# Fitting an antibody Fv to a charged helical surface of a phage connector protein

The site on the phage gp6-like head-tail connector protein from Rhizobiaceae posed a problem of mixed chemistry. Its helices displayed acidic and basic side chains among histidines, serines and a few leucines. A binder covering such a surface has to make up for the water it strips from polar groups while managing neighbouring charges of both signs.

Target sequence: MDQTRRFDDLDGGEAAGTARLNLEARMTVLEIVSITSLAMALDTSENANVDHAKGIASLILDTVHHRCRELGMTDEGSQSAHRYADELLSTALLSLYPNG

Starting Fv: VH: DVQLQESGPSLVKPSQTLSLTCSVTGDSITSNFWSWIRKFPGNRLEYMGYVNLNGGTVYNPSLKSRISITRDTSKNQYYLDLNSVTTEDTATYYCANYTLDYWGQGTLVTVSA VL: DIVLTQSPATLSVTPGNSVSLSCRASQSVLTSLHWYQQKSHESPRLLIKYADLSQSGIPSRFSGSGSGTDFTLSINSVETEDFGMYFCQQSATSSNTFGGGTKLEIK

Predicted complex (target, then binder):
Amino acid sequence: MDQTRRFDDLDGGEAAGTARLNLEARMTVLEIVSITSLAMALDTSENANVDHAKGIASLILDTVHHRCRELGMTDEGSQSAHRYADELLSTALLSLYPNG
Amino acid sequence: DVQLQESGPSLVKPSQTLSLTCSVTGDSITSNFWSWIRKFPGNRLEYMGYVNLNGGTVYNPSLKSRISITRDTSKNQYYLDLNSVTTEDTATYYCANYTLDYWGQGTLVTVSA
Amino acid sequence: DIVLTQSPATLSVTPGNSVSLSCRASQSVLTSLHWYQQKSHESPRLLIKYADLSQSGIPSRFSGSGSGTDFTLSINSVETEDFGMYFCQQSATSSNTFGGGTKLEIK
């Protein structure tokens, strides 16, 4: 079955399509786990309030920027990483503090 | 508690190299990225560059040919060297961490004949 | 290189009134825009990171908004200790550009 061949990259068409689907599935799982874990951490904090949550979000974004610079990413790559991190954090913050 | 303190000469002659030291306490120099920023007369701030965890550097392109940022991990210090200074390099110089939430007090360096 | 244009250059306000300070980027910085306060003879103080994430110990009267190219720092019910310089700064590129500043002064 062509779609079960693994990524030795011997067949670019169907192997690339399967690799893309596998990557999308892994990204979806990471997104759900990340948002759920962040919401649980913010909800169980002794100081759970919007100011504490903003502090944590700021720390996470700082860490993303540090890592992007450490890896020597281009400005475009670093902005892409920032956009995704911000989307996850905004989703978690809105779920916990819908009135901001 | 992270603290940063700038030290170095307050007066430098044109064409010489401006050399400053930032002493860091409360954190290891190898655990963070470290920056230099300067404030000109007239309240304009300029980000000069940083040194990363591995000693690699990134500089503001406007300074790239004249700037060097280095560190000495045994002294927990990092340094600014700015070559071929002119009176337009007169400014208050700050050291800070990369995310700019910890700043030194600043040191005024005047470039004058 | 990204240019940050802050306006107005000077803002005169009576304590108790509210103000908004503008920062406009020459190209999108997404939310990588930060706000600092600097009073005379002091080092800059970080107020807001990433457009709207207020920092610990910053009075709630300070808030930030915006994304992309247009950003605002709002100060509700300005107090006398709020007078000084305000700077925006972008971290979307490694040049980490600062804006030219807005001076907030008593009317």

All structures and binding outcomes here were predicted by computer, with rankings taken from a model's assessment of the interface, and none was measured. Numbering is sequential along each chain and follows no antibody scheme. Binder residues carry VH or VL, and residues without a chain label belong to the target.

In the starting model, VL Tyr50 lay against Ser58, Leu61, His65 and His82 and hydrogen-bonded to Asp62, which also formed a salt bridge with VL Lys49. The VH loops met Asp62, His66, Arg69 and Glu70. Each variant was built on the running best and compared with it.

## VL Leu30Gln + VL Gln55Tyr + VL Ala92His

The variant with VL Leu30Gln + VL Gln55Tyr + VL Ala92His ranked far lower than the starting design. VL Leu30, in CDR-L1, had rested against Gln79, His82 and Arg83. VL Ala92 had also met Gln79, while VL Gln55 only grazed Ser58.

The variant could not be placed reliably, so its contacts were unknown. Crowding near Gln79 by the larger histidine was one possible cause, but no single substitution could be blamed.

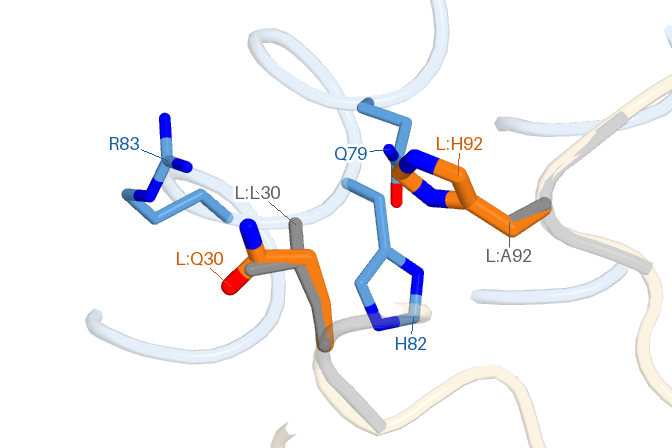
VL Leu30Gln + VL Ala92His laid onto the earlier pose, with old side chains in gray, new ones in orange and target Gln79, His82 and Arg83 in blue. Each close-up shows one of several predicted models, with close polar atoms joined by dashes; the text follows the consensus of the predictions, so the two can differ.

## VH Leu53Met + VL Val29Ala

VH Leu53Met + VL Val29Ala came out far behind in the prediction. VH Leu53, in CDR-H2, had leaned on Glu70, and VL Val29 had made only marginal contact with Gln79. No dependable pose emerged, and those modest contacts did not explain so large a drop. Shortening the valine may have removed support from within CDR-L1.

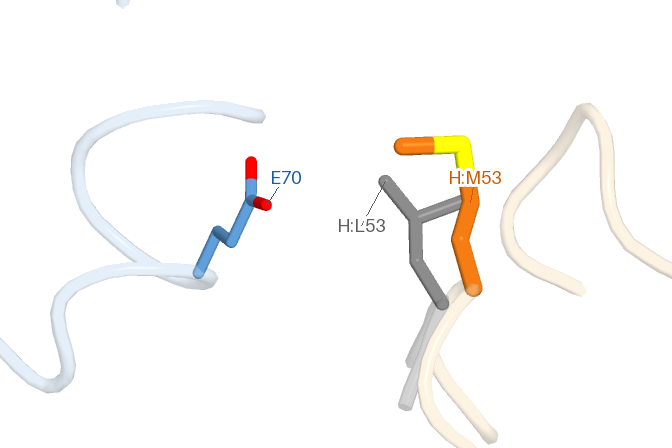
VH Leu53Met superimposed on the earlier pose beside target Glu70.

## VH Tyr50Lys + VL Ser91Pro

With VH Tyr50Lys + VL Ser91Pro, the Fv was far inferior by the score, and the starting design remained the running best. Both original residues had brushed Arg69, and VL Ser91 had also brushed His65.

The new binding geometry was uncertain. Lysine could have been repelled by Arg69, and proline could have distorted the CDR-L3 backbone, but neither was tested alone.

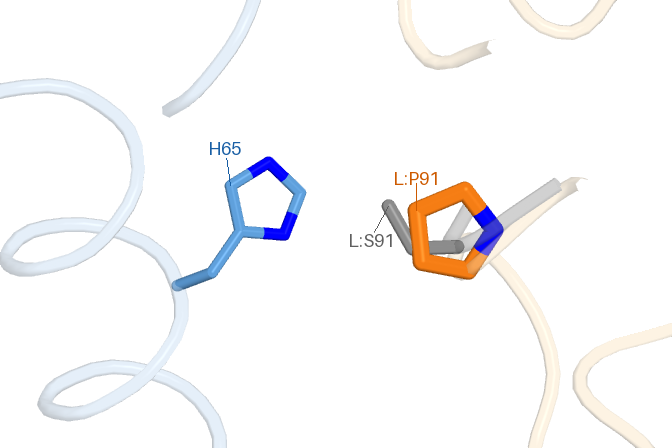
VL Ser91Pro laid onto the earlier pose near target His65.

## VH Phe33Glu

The single substitution VH Phe33Glu ranked higher and became the running best. In CDR-H1, the phenylalanine had lain against Arg69 and Glu70. The glutamate instead settled against His66 and hydrogen-bonded to it. Elsewhere, the VL Ser28 backbone gained a hydrogen bond to Gln79, and VH Tyr98 lost its packing against His66.

A carboxylate plausibly suited this polar patch because it could accept a hydrogen bond from histidine, whereas the phenyl ring had covered charged groups with little to offer in place of water.

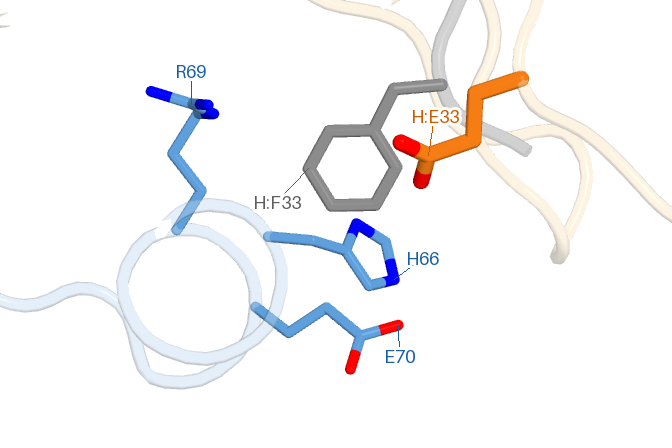
VH Phe33Glu with target His66, Arg69 and Glu70.

## VL Lys49Arg + VL Tyr50Ser + VL Ser91Val

VL Lys49Arg + VL Tyr50Ser + VL Ser91Val was expected to be a much weaker binder than the running best. The framework residue VL Lys49 had touched Ser58 and paired with Asp62. VL Tyr50, in CDR-L2, had spanned Ser58, Leu61, Asp62, His65 and His82, hydrogen-bonding to both the side chain and backbone of Asp62. VL Ser91 had scarcely reached His65.

The model found no trustworthy arrangement for this variant. Arginine preserved the charge, but serine could not fill the space of an aromatic ring, making the lost tyrosine a likely but unproven cause.

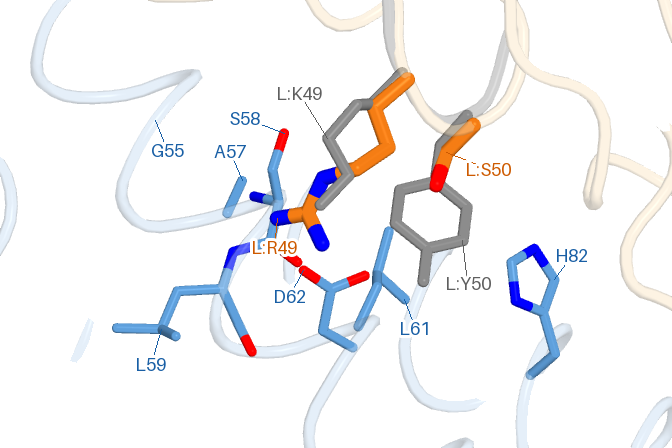
VL Tyr50Ser + VL Lys49Arg overlaid on the earlier pose, with target residues including Ser58, Leu61, Asp62 and His82.

## VL Leu30Gly + VL Tyr50Ala

The prediction put VL Leu30Gly + VL Tyr50Ala far behind. These substitutions removed the leucine that had covered Gln79, His82 and Arg83, along with the tyrosine's ring and hydroxyl near Leu61 and Asp62. No reliable pose resulted. Lost packing and a more flexible CDR-L1 were both reasonable explanations, and their shares could not be separated.

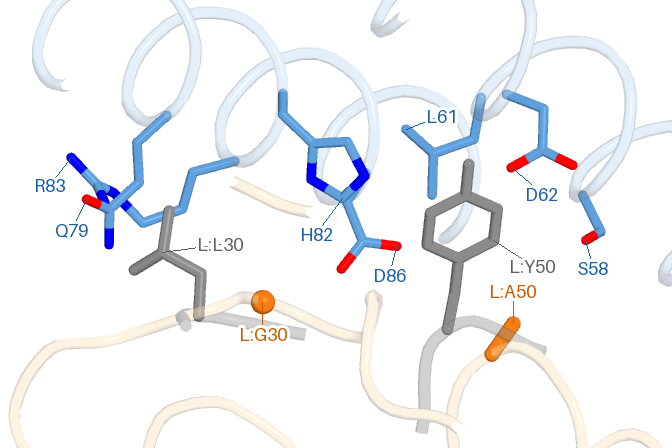
VL Tyr50Ala + VL Leu30Gly with target residues including Leu61, Asp62, Gln79, His82 and Arg83.

## VH Leu53Ser + VL Leu53Ser

VH Leu53Ser + VL Leu53Ser was inferior by the score. In the running best, VH Leu53 had only skimmed His66, whereas VL Leu53 had nestled against Lys54, Ala57 and Ser58.

The variant's placement was unresolved. The old contacts suggested that the VL change cost more, since a small polar serine would cover Ala57 and the aliphatic stem of Lys54 poorly.

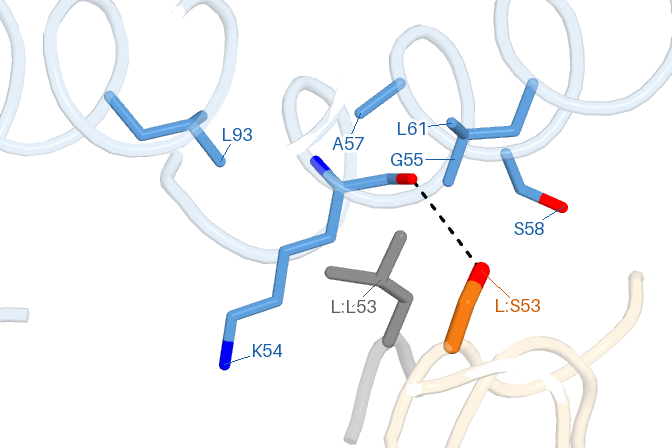
VL Leu53Ser with target residues including Lys54, Ala57 and Ser58.

## VH Tyr98Asp + VH Thr99Asn

The CDR-H3 pair VH Tyr98Asp + VH Thr99Asn ranked about level with the running best and was not carried forward. VH Tyr98 had touched and hydrogen-bonded to Arg69. The aspartate formed a salt bridge there and also met His66 through packing and a hydrogen bond. VH Asn99 kept the threonine's contact with Asp62 and added hydrogen bonds to Asp62 and His66, while VL Tyr50 lost its packing against His65.

The added polar bonds brought no net benefit, perhaps because they only repaid the cost of desolvation and lost packing.

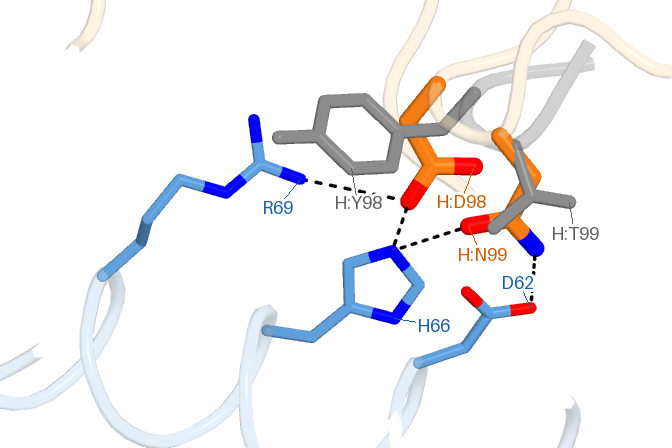
VH Tyr98Asp + VH Thr99Asn with target Asp62, His66 and Arg69.

## VH Leu53Arg + VL Leu30Asp

VH Leu53Arg + VL Leu30Asp came out ahead in the prediction, and both joined VH Phe33Glu in the running best. Where VH Leu53 had hardly reached His66, the arginine lay against it, hydrogen-bonded to it and formed a salt bridge with Glu70. VL Asp30 gave up the leucine's packing on Gln79 and His82, but hydrogen-bonded to Gln79 and formed a salt bridge with Arg83. VL Tyr50 lost its packing against Asp62.

Each substitution placed an opposite charge beside a charged target residue. That probably explained the gain, although the credit belonged to the pair.

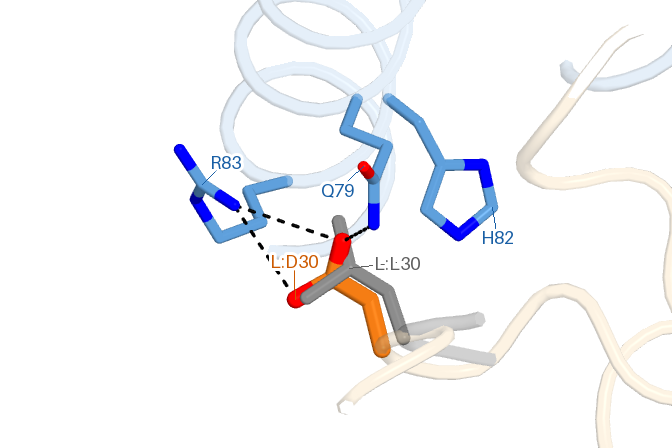
VL Leu30Asp with target Gln79, His82 and Arg83.

## VL Lys49Val + VL Ser91Thr

The variant carrying VL Lys49Val + VL Ser91Thr ranked lower, and it adopted a different pose. The salt bridge from VL Lys49 to Asp62 disappeared, and the valine lay against Gln79. VL position 91 moved from the edge of His65 to the edge of Lys54. The rearrangement suggested that the lysine helped orient the Fv, though the threonine may also have contributed.

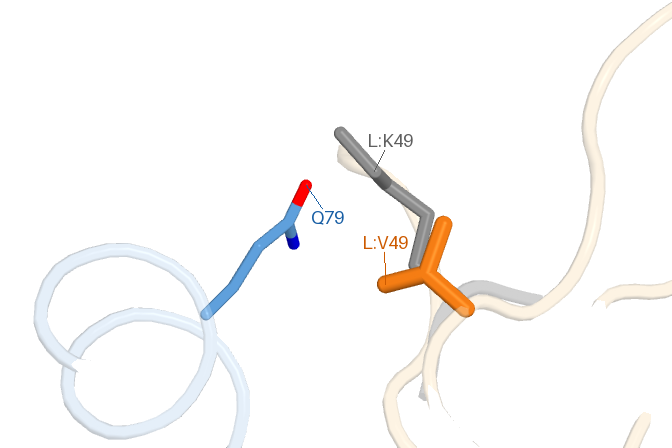
VL Lys49Val near target Gln79, with the old binder laid onto the new pose.

## VL Ser32Gln + VL Ser91Ile + VL Asn96Tyr

VL Ser32Gln + VL Ser91Ile + VL Asn96Tyr was superior by the score, and all were carried forward. VL Gln32 exchanged the serine's hydrogen bond to His82 for packing. VL Ile91 pressed against His65, which the serine had only grazed, and its backbone hydrogen-bonded to His65 and Arg69. VL Tyr96 also reached His65, where the asparagine had made no lasting target contact.

VH Tyr98 gained a hydrogen bond to His65 and packing against His66, and VL Tyr50 bonded to the Leu61 backbone. Some contacts of the previous running best were lost: a VH Glu33 salt bridge and VH Tyr50 packing with Arg69, and the VH Arg53 hydrogen bond to His66.

Enclosing His65 plausibly outweighed these losses. Proline, valine and threonine at VL position 91 had appeared in lower-ranked variants, but always with other changes, so a specific need for isoleucine was not established.

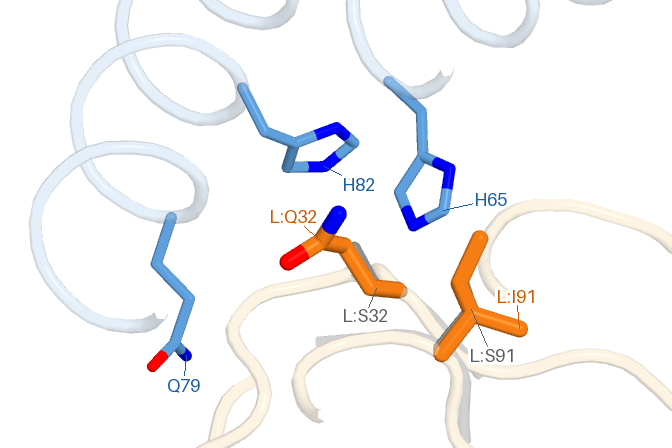
VL Ser32Gln + VL Ser91Ile with target His65, Gln79 and His82.

## VL Leu53Phe

VL Leu53Phe was expected to give a weaker binder and was set aside. The phenylalanine kept the leucine's contacts with Lys54, Ala57 and Ser58 and extended to Leu61 and Leu93. VL Lys49 gained packing against Ser58, and the VL Asp52 backbone hydrogen-bonded to Lys54. These added contacts did not explain the decline.

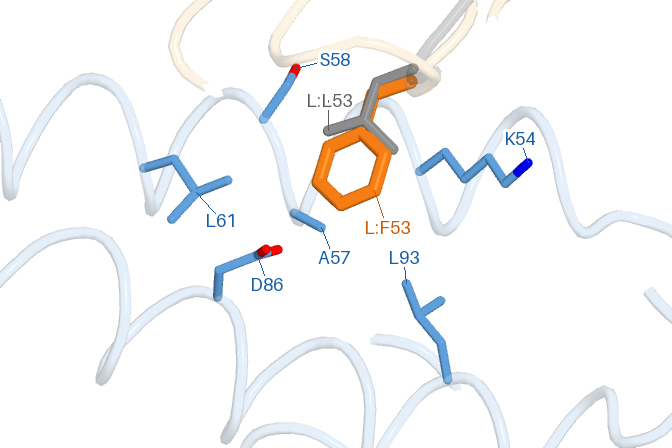
VL Leu53Phe with target residues including Lys54, Ala57, Ser58, Leu61 and Leu93.

## VL Asp52Arg + VL Leu53Phe

VL Asp52Arg + VL Leu53Phe ranked higher and became the running best. VL Asp52 had made only glancing contact with Lys54, whereas the arginine formed a salt bridge with Asp86 and a hydrogen bond to Ser90. VL Phe53 covered Lys54, Ala57, Ser58 and Leu93, while VH Thr99 lost its packing against Asp62.

Because the phenylalanine alone had ranked lower, the arginine accounted for the difference in this background, probably through its reach and positive charge. Whether the phenylalanine helped once the arginine was present remained open.

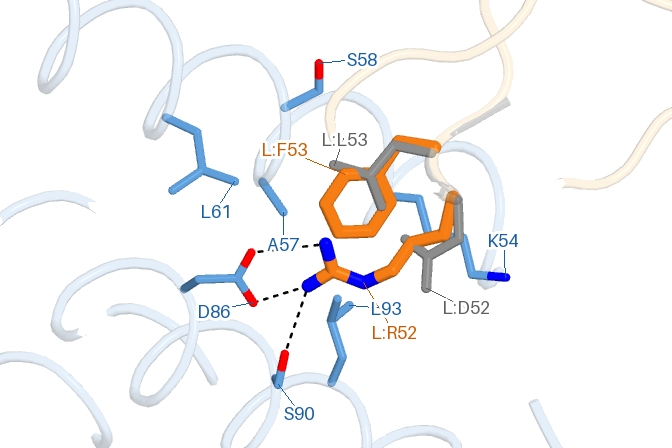
VL Asp52Arg + VL Leu53Phe with target residues including Lys54, Asp86, Ser90 and Leu93.

## VL Tyr50His + VL Phe53Leu

With VL Tyr50His + VL Phe53Leu, the design fell far behind in the prediction. VL His50 still met Ser58, Leu61 and His82 and hydrogen-bonded to Asp62. It lacked the tyrosine's packing against Asp62 and its bonds to the backbone of Leu61 and Asp62. VL Leu53 no longer reached Leu93.

The shorter histidine seemed unable to match the reach of the tyrosine hydroxyl, although the accompanying reversion prevented a clean attribution.

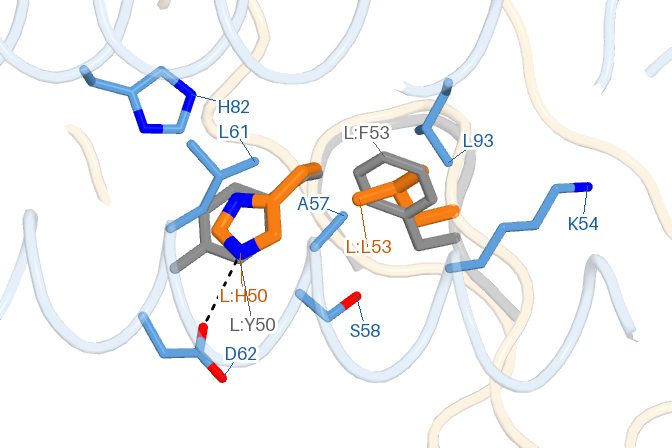
VL Tyr50His + VL Phe53Leu with target residues including Ser58, Leu61, Asp62, His82 and Leu93.

## VL Arg52Leu + VL Phe53Leu

VL Arg52Leu + VL Phe53Leu was inferior by the score, leaving the running best unchanged. VL Leu52 lost the links to Asp86 and Ser90 and merely brushed Lys54. VL Leu53 lost Leu93, while VH Thr99 regained its contact with Asp62. The result fitted a role for the arginine's charged tip, which leucine could not supply, though the loss of the neighbouring ring may also have mattered.

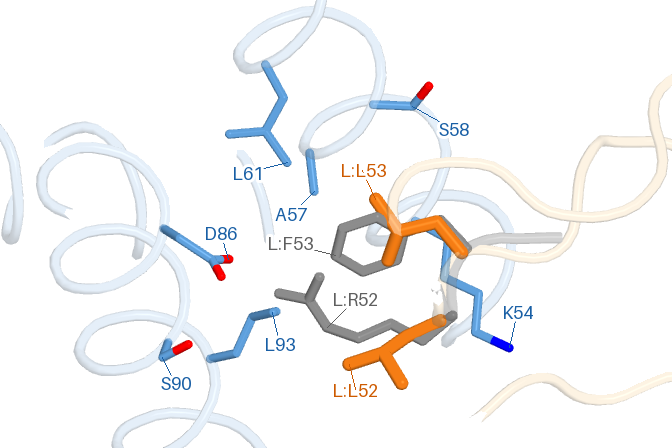
VL Arg52Leu + VL Phe53Leu with target residues including Lys54, Asp86, Ser90 and Leu93.

## The final design and what the predictions favored

The overall best carried VH Phe33Glu + VH Leu53Arg + VL Leu30Asp + VL Ser32Gln + VL Asp52Arg + VL Leu53Phe + VL Ser91Ile + VL Asn96Tyr. It ranked far higher than the starting design, and its interface was predicted with confidence.

Final Fv: VH: DVQLQESGPSLVKPSQTLSLTCSVTGDSITSNEWSWIRKFPGNRLEYMGYVNRNGGTVYNPSLKSRISITRDTSKNQYYLDLNSVTTEDTATYYCANYTLDYWGQGTLVTVSA VL: DIVLTQSPATLSVTPGNSVSLSCRASQSVDTQLHWYQQKSHESPRLLIKYARFSQSGIPSRFSGSGSGTDFTLSINSVETEDFGMYFCQQIATSSYTFGGGTKLEIK

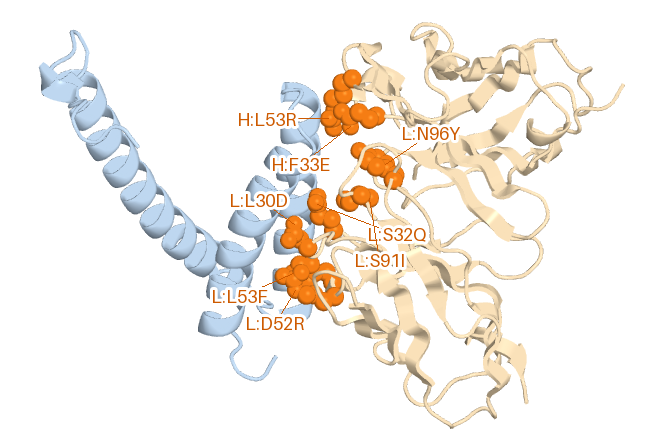
The whole final complex, with the target in pale blue, the binder in pale orange and side chains that differ from the start as orange spheres.

The predictions favored an interface centred on VL Tyr50, with its ring against Ser58, Leu61 and His82 and its hydroxyl available to Asp62 and the nearby backbone. Beside it, they favored a positive VL Lys49 for Asp62 and a sizeable hydrophobic residue at VL position 53 over Lys54 and Ala57. Larger side chains around His65 and His82 were favored as a set: VL Ile91, VL Tyr96 and VL Gln32.

Around that centre, the preference was for matched polar partners. VH Glu33 hydrogen-bonded to His66 despite the like charge of nearby Glu70, VL Asp30 paired with Arg83, and VL Arg52 reached Asp86 and Ser90. Support for VH Arg53 was less direct, since it arrived with VL Asp30 and was not among the final model's main contacts.

The predictions argued against replacing VL Tyr50, removing the charge at VL position 49 or putting a small polar residue at VL position 53, although each warning came from combined substitutions. They also argued against adding contacts for their own sake, since extra hydrogen bonds from CDR-H3 left the ranking about level and VL Leu53Phe alone lowered it.